# Nanobody mutations against a glycoside hydrolase family 2 domain-containing protein

Target sequence, possibly a single domain of the protein: MVIKVLAAESDLTAASNVGNATLVRLYNGHSAVSVITRKDSGGNVIGSATVLNGAVEVFEKNATDTLTASAGGASVKVVKIAFTR

Starting nanobody (VHH): QVKLQESGGGLVQPGGSLRLSCASSVPIFRFFYMGWYRQAPGKQRELVAGINSEGSTNYADSVKGRFTISRDDAKNTVFLQMNSLTTEDTAVYYCNADSVVGGKYSDYWGQGTQVTVSS

Backbone model:
């Protein structure tokens, strides 16, 4: 699976919709696990996922949904992407 | 049991200021993220401001430069300083906090405090 990287990487030091992305590539560079929580724009929790140190995940979300990191947000890198195919 | 209690709401004229408080029944260092949301009549609840355990903040575009979120760990309280208020800021303001304990995610809400901006 090939991705287009559509922006510069940023981190999750604060809650972010990652530039209104519907697809997000997330890298956990924190030295321990971080729980990534997805909320809608009203603050309702949709779900969460435990992401191991060094893991890369691709999350789909609604554009205005926010992500937060429970730990190490400065080392959790996110970027808006699209799939090429 | 974790309880969040908002206070500081009330009636204020346009251009005025208010400071909201969210007092926690437990030390706030236990929350990795705390935030303020608001809901105006007939509208969906929306994020206003958030702050993480290290003091990093985020704001809705509509409030940047006018509102400031802050935390006081000694008082177990998060504040929202609201300046230059307009009628569009009229809403119930809710405090929200998130924690992870033993790998378990938990989400807490206060009951809300009314802010009314009217001449």
């Amino acid at each position: 699976m090939v991705i287009k990287v559509l922006a510069a990487e940023s981190d999750l030091t604060a809650a972010s919709n990652v530039g209104n992305a519907t697809l997000v590539r997330l890298y956990n560079g924190h030295s321990a696990v971080s729980v990534i929580t997805r909320k809608d724009s009203g603050g309702n929790v949709i779900g969460s996922a435990t992401v191991l140190n060094g893991a890369v995940e691709v999350f789909e979300k609604n554009a205005t949904d926010t992500l937060t990191a429970s730990a190490g947000g400065a080392s959790v890198k996110v970027v808006k992407i699209a799939f090429t195919r | 049991q974790v309880k969040l209690q908002e206070s500081g709401g009330g009636l204020v004229q346009p251009g005025g200021s208010l400071r909201l408080s969210c007092a926690s029944s437990v030390p706030i260092f236990r929350f990795f993220y705390m935030g303020w949301y608001r809901q105006a009549p007939g509208k969906q609840r929306e994020l206003v401001a958030g702050i993480n355990s290290e003091g990093s903040t985020n704001y809705a575009d509509s409030v940047k430069g006018r509102f400031t979120i802050s935390r006081d760990d000694a008082k177990n309280t998060v504040f929202l300083q609201m300046n230059s208020l307009t009628t569009e800021d009229t809403a119930v303001y809710y405090c929200n906090a998130d924690s992870v304990v033993g790998g378990k995610y938990s989400d807490y809400w206060g009951q809300g405090t009314q802010v009314t901006v009217s001449s």

## The site

The site combines the target's strand residues V35, T37, K39, S48, T50, T68 and A69 with loop residues T13–A15, V33, S41–V45 and S70, plus the helical A74. Most have small side chains. Both chains are numbered sequentially, so nanobody positions do not follow an antibody numbering scheme.

In the starting nanobody, CDR1 lies against target A15 and T68–S70, CDR2 meets target T13 and A14, and CDR3 spans target V35, T37, K39, V45 and S70. Framework residues Y37, R45, L47 and W109 engage the target's S41–N44 loop.

All structures here are modelled, and every change in binding is a computer's assessment of the modelled interface, not a measurement. Each mutant is made from and compared with the parent, meaning the best design up to that point.

## CDR3 and CDR2 near the target's small side chains

G103L, in CDR3, is favored by the calculation. Glycine makes no lasting contact with the target, whereas leucine reaches target V33. Bringing two aliphatic side chains together probably buries some nonpolar surface, and the gain comes despite nanobody Y33 losing its contact with target T68. This mutant becomes the parent.

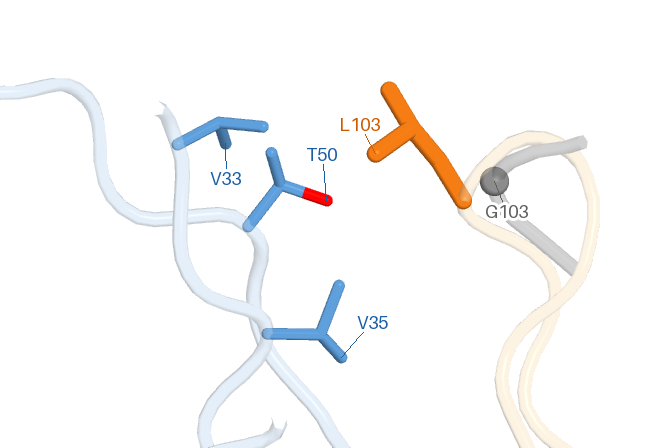
G103L beside target V33, V35 and T50, with the old side chain in gray, the new one in orange and target residues in blue. Each close-up shows one of several predicted models, with close polar atoms joined by dashes; some don't hold up in repeat predictions, and the text doesn't count them.

N58Y, in CDR2, is expected to bind about as well as the parent. Asparagine and tyrosine both rest against target A14. Nanobody Y33 picks up contact with target A14 and a hydrogen bond to the backbone of target A15, while nanobody S56 slips off target T13. These shifts may cancel out, and N58 stays.

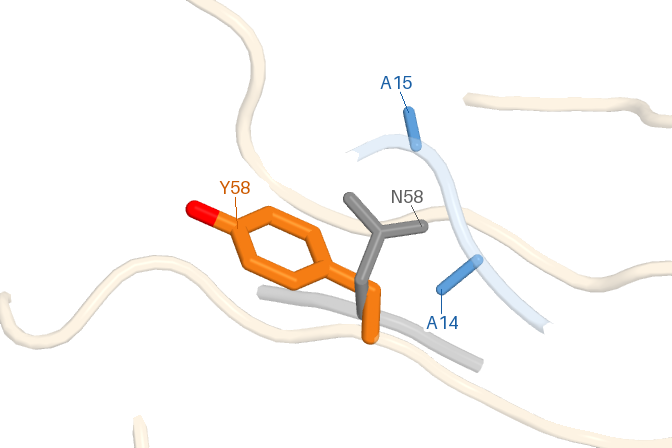
N58Y with target A14 and A15.

## CDR1 at target T68–S70, and the CDR3 loop

The calculation favors F32Y, in CDR1. Phenylalanine already lies against target A69 and S70, and tyrosine keeps both contacts while adding a hydrogen bond to target T68. Next door, nanobody Y33 gains contact with target A14. The added hydroxyl is the likely source of the improvement, since it finds a polar partner without sacrificing the ring's packing. The parent now carries G103L+F32Y.

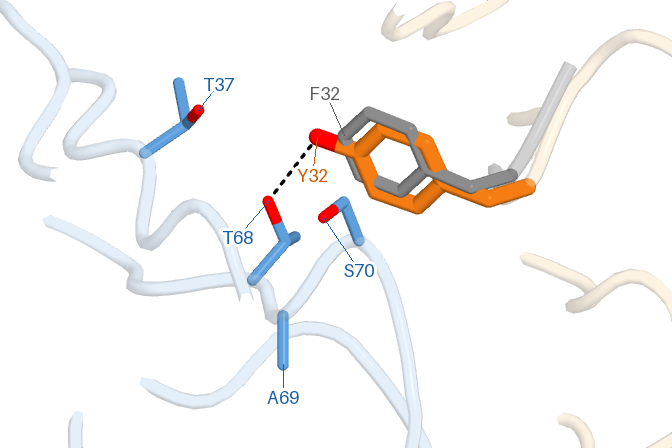
F32Y with target T37, T68, A69 and S70.

Y32F+L103M is expected to be a weaker binder. Returning to phenylalanine preserves the packing against target A69 and S70 but removes the hydrogen bond to target T68. In CDR3, the parent's leucine sits against target V33 and V35, while methionine only grazes those two and target T50. The previous comparison already puts phenylalanine behind tyrosine, so it is unclear how much methionine adds to the loss. Neither mutation is kept.

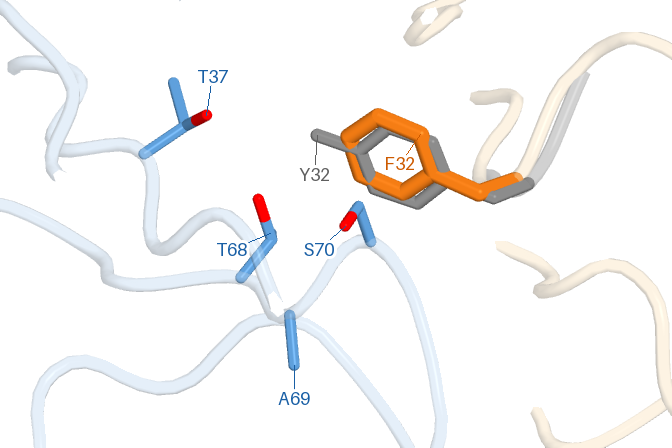
Y32F with target T37, T68, A69 and S70.

Y33R, in CDR1, is strongly disfavored by the calculation. Tyrosine covers target A14 and A15. Arginine leaves them to lie against target T68, hydrogen bonding to that residue and to the backbone of target A69. At the same time, nanobody Y32 loses its bond to T68 and its packing against target A69 and S70. Arginine appears to compete with its neighbor for the same patch, so its new hydrogen bonds come at the cost of both tyrosines' contacts. The parent keeps Y33.

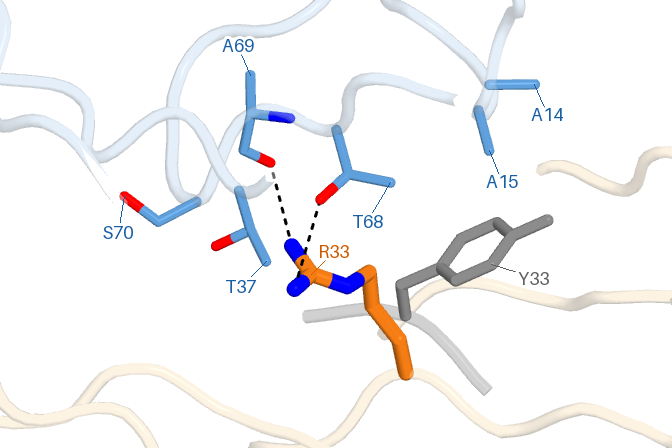
Y33R with target A14, A15 and T68–S70.

With L103I+D107Y, both in CDR3, the nanobody is expected to be a weaker binder. Isoleucine, which branches closer to the backbone than leucine, only brushes target V33, V35 and T50. Tyrosine at 107 settles against target V45, which the aspartate scarcely reaches. Further away, nanobody Y32 loses its hydrogen bond to target T68, Y33 trades target A14 for T68, and N58 gains contact with target A15. The looser fit at 103 and the missing bond are plausible costs, but the two mutations cannot be judged separately. Both are dropped.

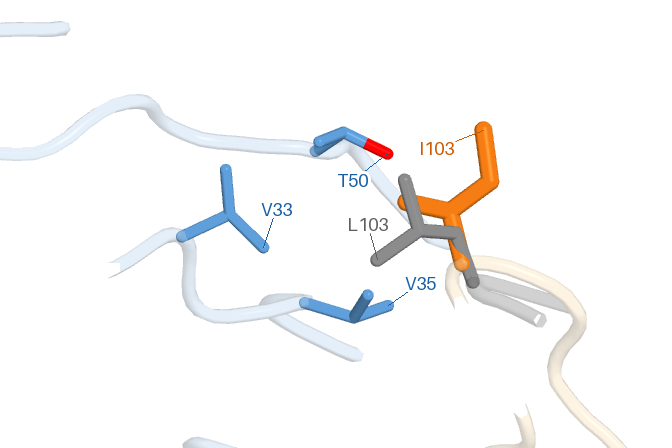
L103I with target V33, V35 and T50.

V101E, also in CDR3, leaves the calculation essentially unmoved. Neither valine nor glutamate makes a persistent contact with the target, which probably explains why a switch from nonpolar to charged matters so little. V101 is retained.

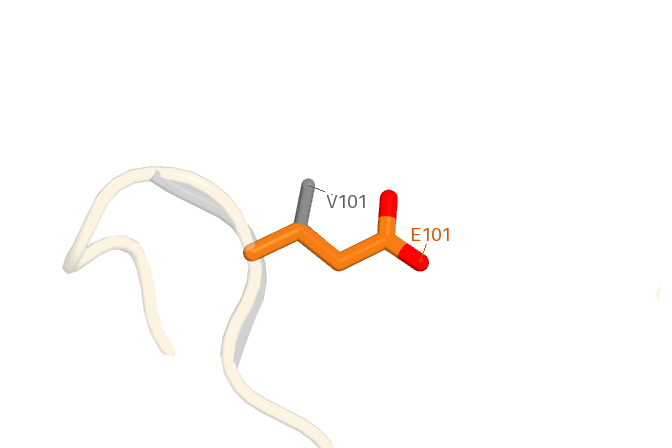
V101E, with no target residue near enough to be drawn.

Y32I is expected to be a much weaker binder. Isoleucine still touches target S70, but it cannot supply tyrosine's hydrogen bond to target T68 and no longer reaches target A69. Nanobody Y33 also loses target A14, and L103 loses target V33. Hydrophobicity alone seems insufficient at position 32, where the length and flat shape of the ring may also help seat the surrounding residues. The parent is unchanged.

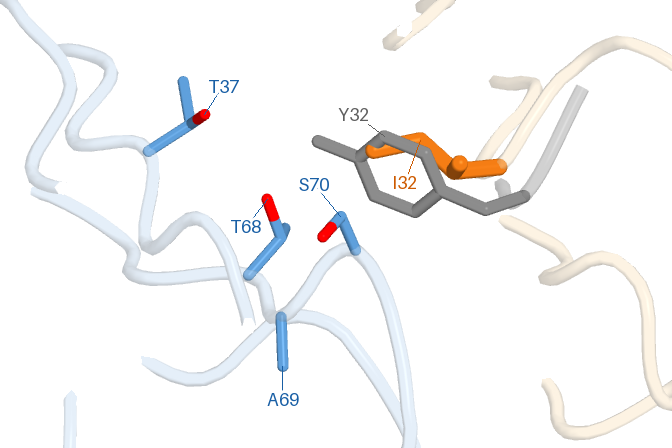
Y32I with target T37, T68, A69 and S70.

## Around target T13 and K39

N52L, in CDR2, is disfavored by the calculation. Asparagine hydrogen bonds to the backbone of target T13. Leucine replaces that bond with packing against target T13 and A14, and nanobody Y33 loses its own contact with A14. A bulky nonpolar group may be a poor fit between the target's backbone and Y33, although the contacts do not single out one cause. Leucine is not carried forward.

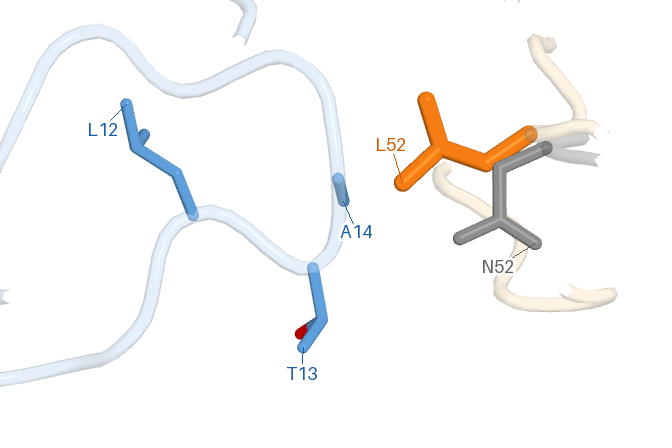
N52L with target L12, T13 and A14.

For D98E, in CDR3, expected binding is about the same as the parent's. Aspartate forms a salt bridge with target K39. The longer glutamate keeps the bridge, lies along the lysine and hydrogen bonds to target T68, while nanobody D107 also pairs with K39. These extra contacts bring no clear benefit, perhaps because polar groups must give up water to make them. D98 stays.

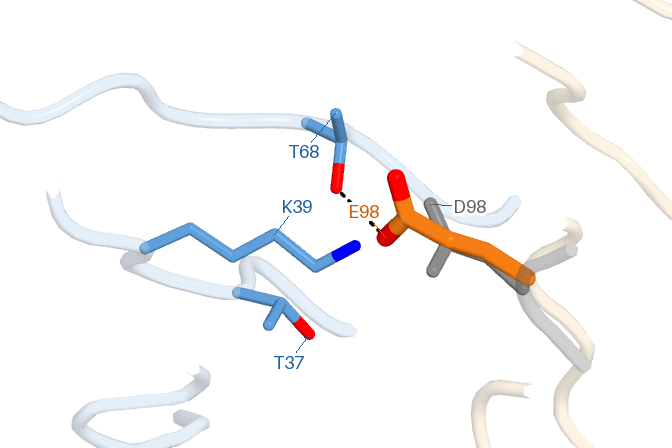
D98E with target T37, K39 and T68.

S56L, in CDR2, is neither favored nor disfavored by the calculation. Serine makes only glancing contact with target T13, and leucine packs against it properly. That added contact is evidently not enough to shift the prediction, so the mutation is set aside.

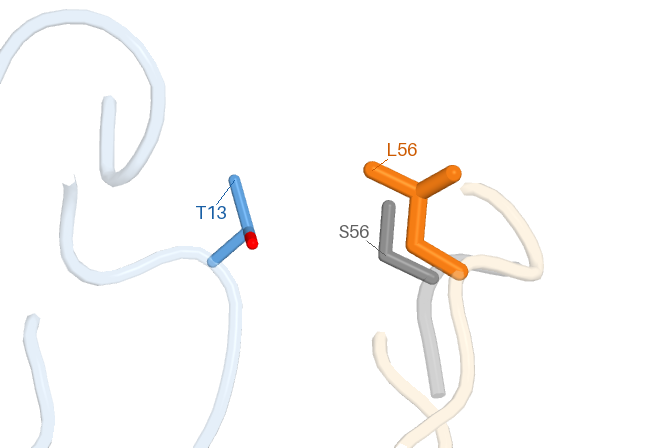
S56L with target T13.

N52S+S56Y is expected to be a stronger binder. Serine at 52 gives up asparagine's hydrogen bond to the backbone of target T13 and hardly touches that residue, while tyrosine at 56 turns a marginal contact with T13 into packing. One reading is that a broad ring covers the threonine well and a small neighbor leaves it room. Neither mutation is tested alone, so the credit belongs to the pair, but the backbone bond is dispensable in this combination. Both join G103L+F32Y in the new parent.

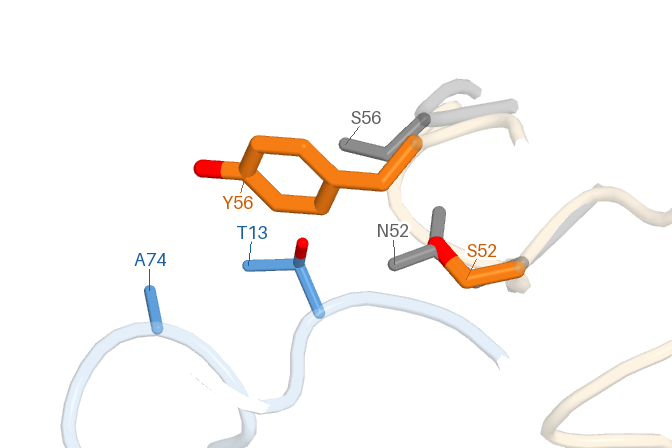
N52S+S56Y with target T13 and A74.

On this parent, D98E again makes no real difference to the calculation. As before, glutamate preserves the salt bridge to target K39, adds packing against it and a hydrogen bond to target T68, and nanobody D107 gains its own bridge to K39. This time nanobody N58 loses a hydrogen bond to the backbone of target A15. Either acid seems able to serve the lysine, and aspartate remains.

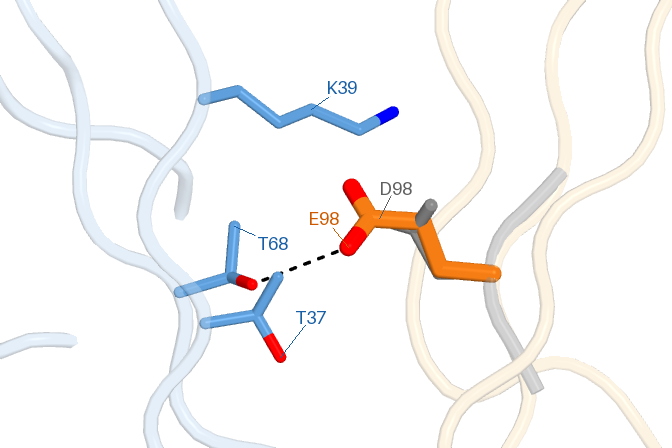
D98E on the N52S+S56Y parent, with target T37, K39 and T68.

## The three CDRs across the site

The calculation disfavors V100R, in CDR3. Valine sits against target V35 and S70, and arginine keeps both contacts while adding a hydrogen bond to S70. However, nanobody Y32 loses its bond to target T68, and L103 comes away from target V33. As with Y33R, the long, charged side chain seems to gain locally while unsettling other contacts. The compact valine is kept.

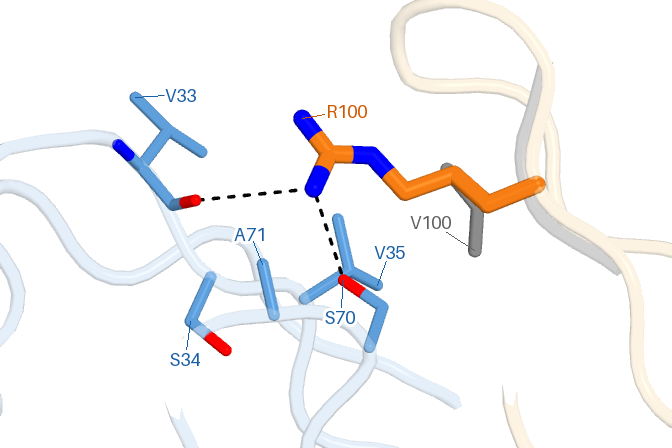
V100R with target V33–V35, S70 and A71.

Y33L+S52Q is expected to be a weaker binder. In this parent, nanobody Y33 spans target A14, A15 and T68, and leucine retains only T68. Glutamine at 52 reaches further than serine, packing against target T13 and hydrogen bonding to the backbone of target L12 and T13. Nanobody D107 gains contact with target V45, but framework L47 loses its backbone-to-backbone hydrogen bond with target S41. Uncovering the alanines or losing the framework bond could account for the decline, and neither mutation can be blamed alone. Both are discarded.

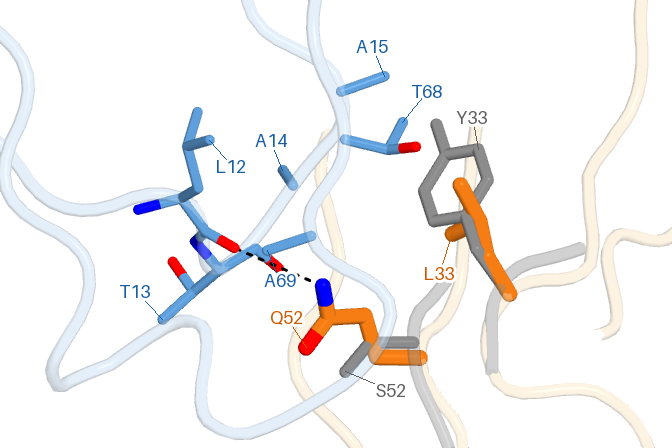
Y33L+S52Q with target L12–A15, T68 and A69.

Y56F comes out level with the parent in the calculation. Both rings lie against target T13, which suggests that the hydroxyl contributes little here, unlike the one at nanobody position 32. Y56 stays.

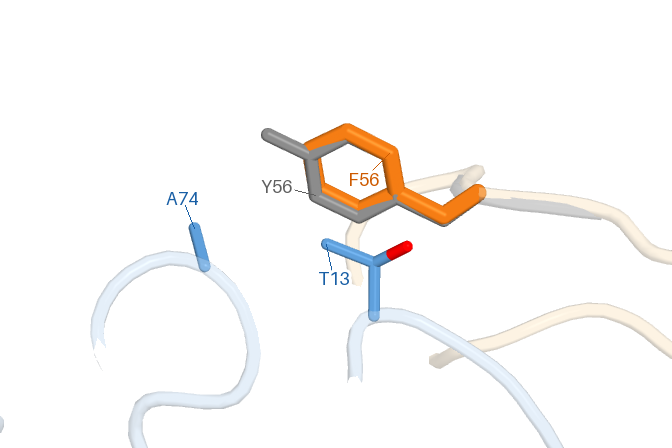
Y56F with target T13 and A74.

Y32H+D98Y is heavily disfavored by the calculation. Histidine touches target S70 and hydrogen bonds to its backbone, but lacks tyrosine's contacts with target T68 and A69. Tyrosine at 98 abandons the salt bridge to target K39 in exchange for packing and a hydrogen bond at target T37. Nanobody Y105 loses T37, possibly displaced by the new ring, and L103 loses target V33. Nanobody D107 picks up a salt bridge with K39 and contact with target V45, without rescuing the mutant. The loss cannot be divided between the two mutations, and neither is kept.

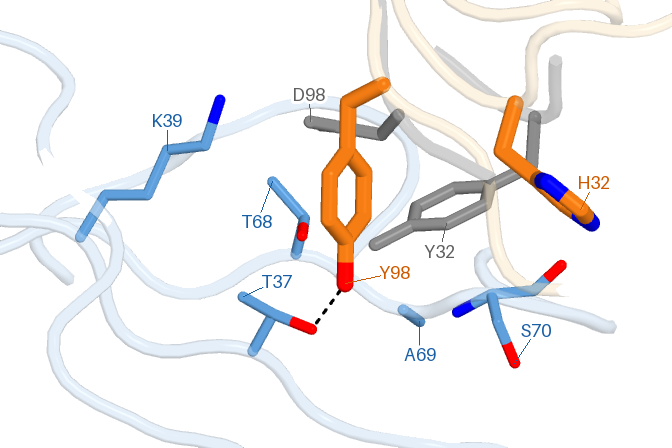
Y32H+D98Y with target T37, K39 and T68–S70.

Y32N is expected to be a far weaker binder. Like histidine, asparagine contacts target S70 and hydrogen bonds to its backbone, leaving target T68 and A69 behind. No other contact changes are seen, so the loss probably arises at this position itself. A bond to S70 does not appear to replace a ring that covers A69 and reaches T68 with its hydroxyl. Y32 remains.

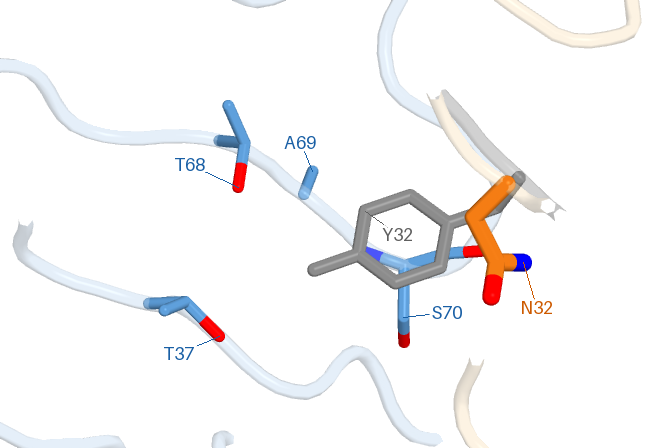
Y32N with target T37, T68, A69 and S70.

Y105F, in CDR3, is expected to be neither a stronger nor a weaker binder. Phenylalanine rests against target T37 and V45 just as tyrosine does, so the ring seems to provide the useful contact. The parent keeps Y105.

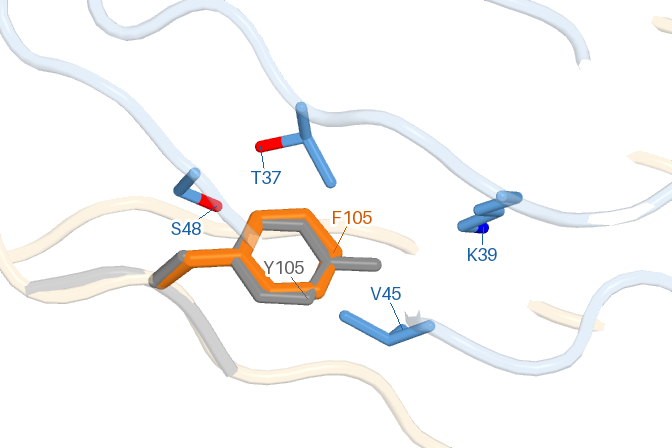
Y105F with target T37, K39, V45 and S48.

## The resulting nanobody

The best design overall is F32Y+N52S+S56Y+G103L. It is expected to be a much stronger binder than the starting nanobody, and its interface is modelled with confidence.

Its sequence: QVKLQESGGGLVQPGGSLRLSCASSVPIFRFYYMGWYRQAPGKQRELVAGISSEGYTNYADSVKGRFTISRDDAKNTVFLQMNSLTTEDTAVYYCNADSVVGLKYSDYWGQGTQVTVSS

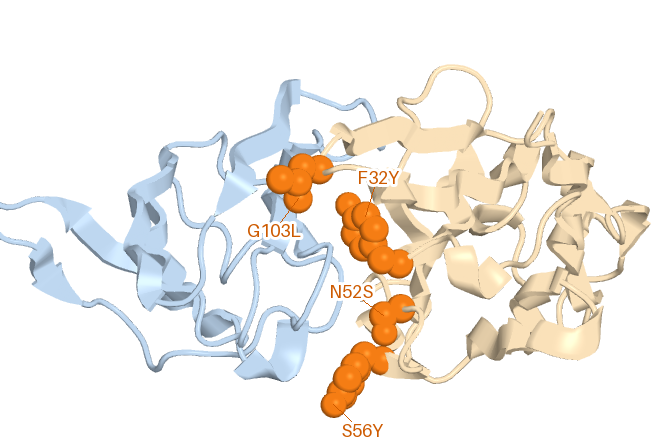
The whole complex, with the target in pale blue, the nanobody in pale orange and the side chains that differ from the start as orange spheres.

## What the target wants from a binder

The predictions favor aromatic and aliphatic side chains laid over the target's small residues, with a few well-placed polar contacts. The clearest preference is for tyrosine at nanobody position 32, covering target A69 and S70 and hydrogen bonding to target T68. Phenylalanine fares worse there, and isoleucine and asparagine much worse. Beside it, the calculation favors keeping Y33 over target A14 and A15.

In CDR3, the predictions favor leucine at 103 against target V33 and V35, and the compact V100 against target V35 and S70. Either acid at 98 pairs with target K39, which nanobody N96 also hydrogen bonds to, and either tyrosine or phenylalanine at 105 covers target T37 and V45. Position 101 tolerates a negative charge.

In CDR2, the favored combination is serine at 52 with tyrosine or phenylalanine at 56 against target T13, while 58 accepts asparagine or tyrosine. Framework Y37, R45, L47 and W109 hold the target's S41–N44 loop in the model, though no mutant tests them directly.

The predictions argue against arginine at 33 or 100, leucine at 52, and mutations that pull nanobody Y32 away from target T68 and A69. A new hydrogen bond is worth judging by what happens to the contacts around it, because several mutants gain one and are still expected to bind more weakly.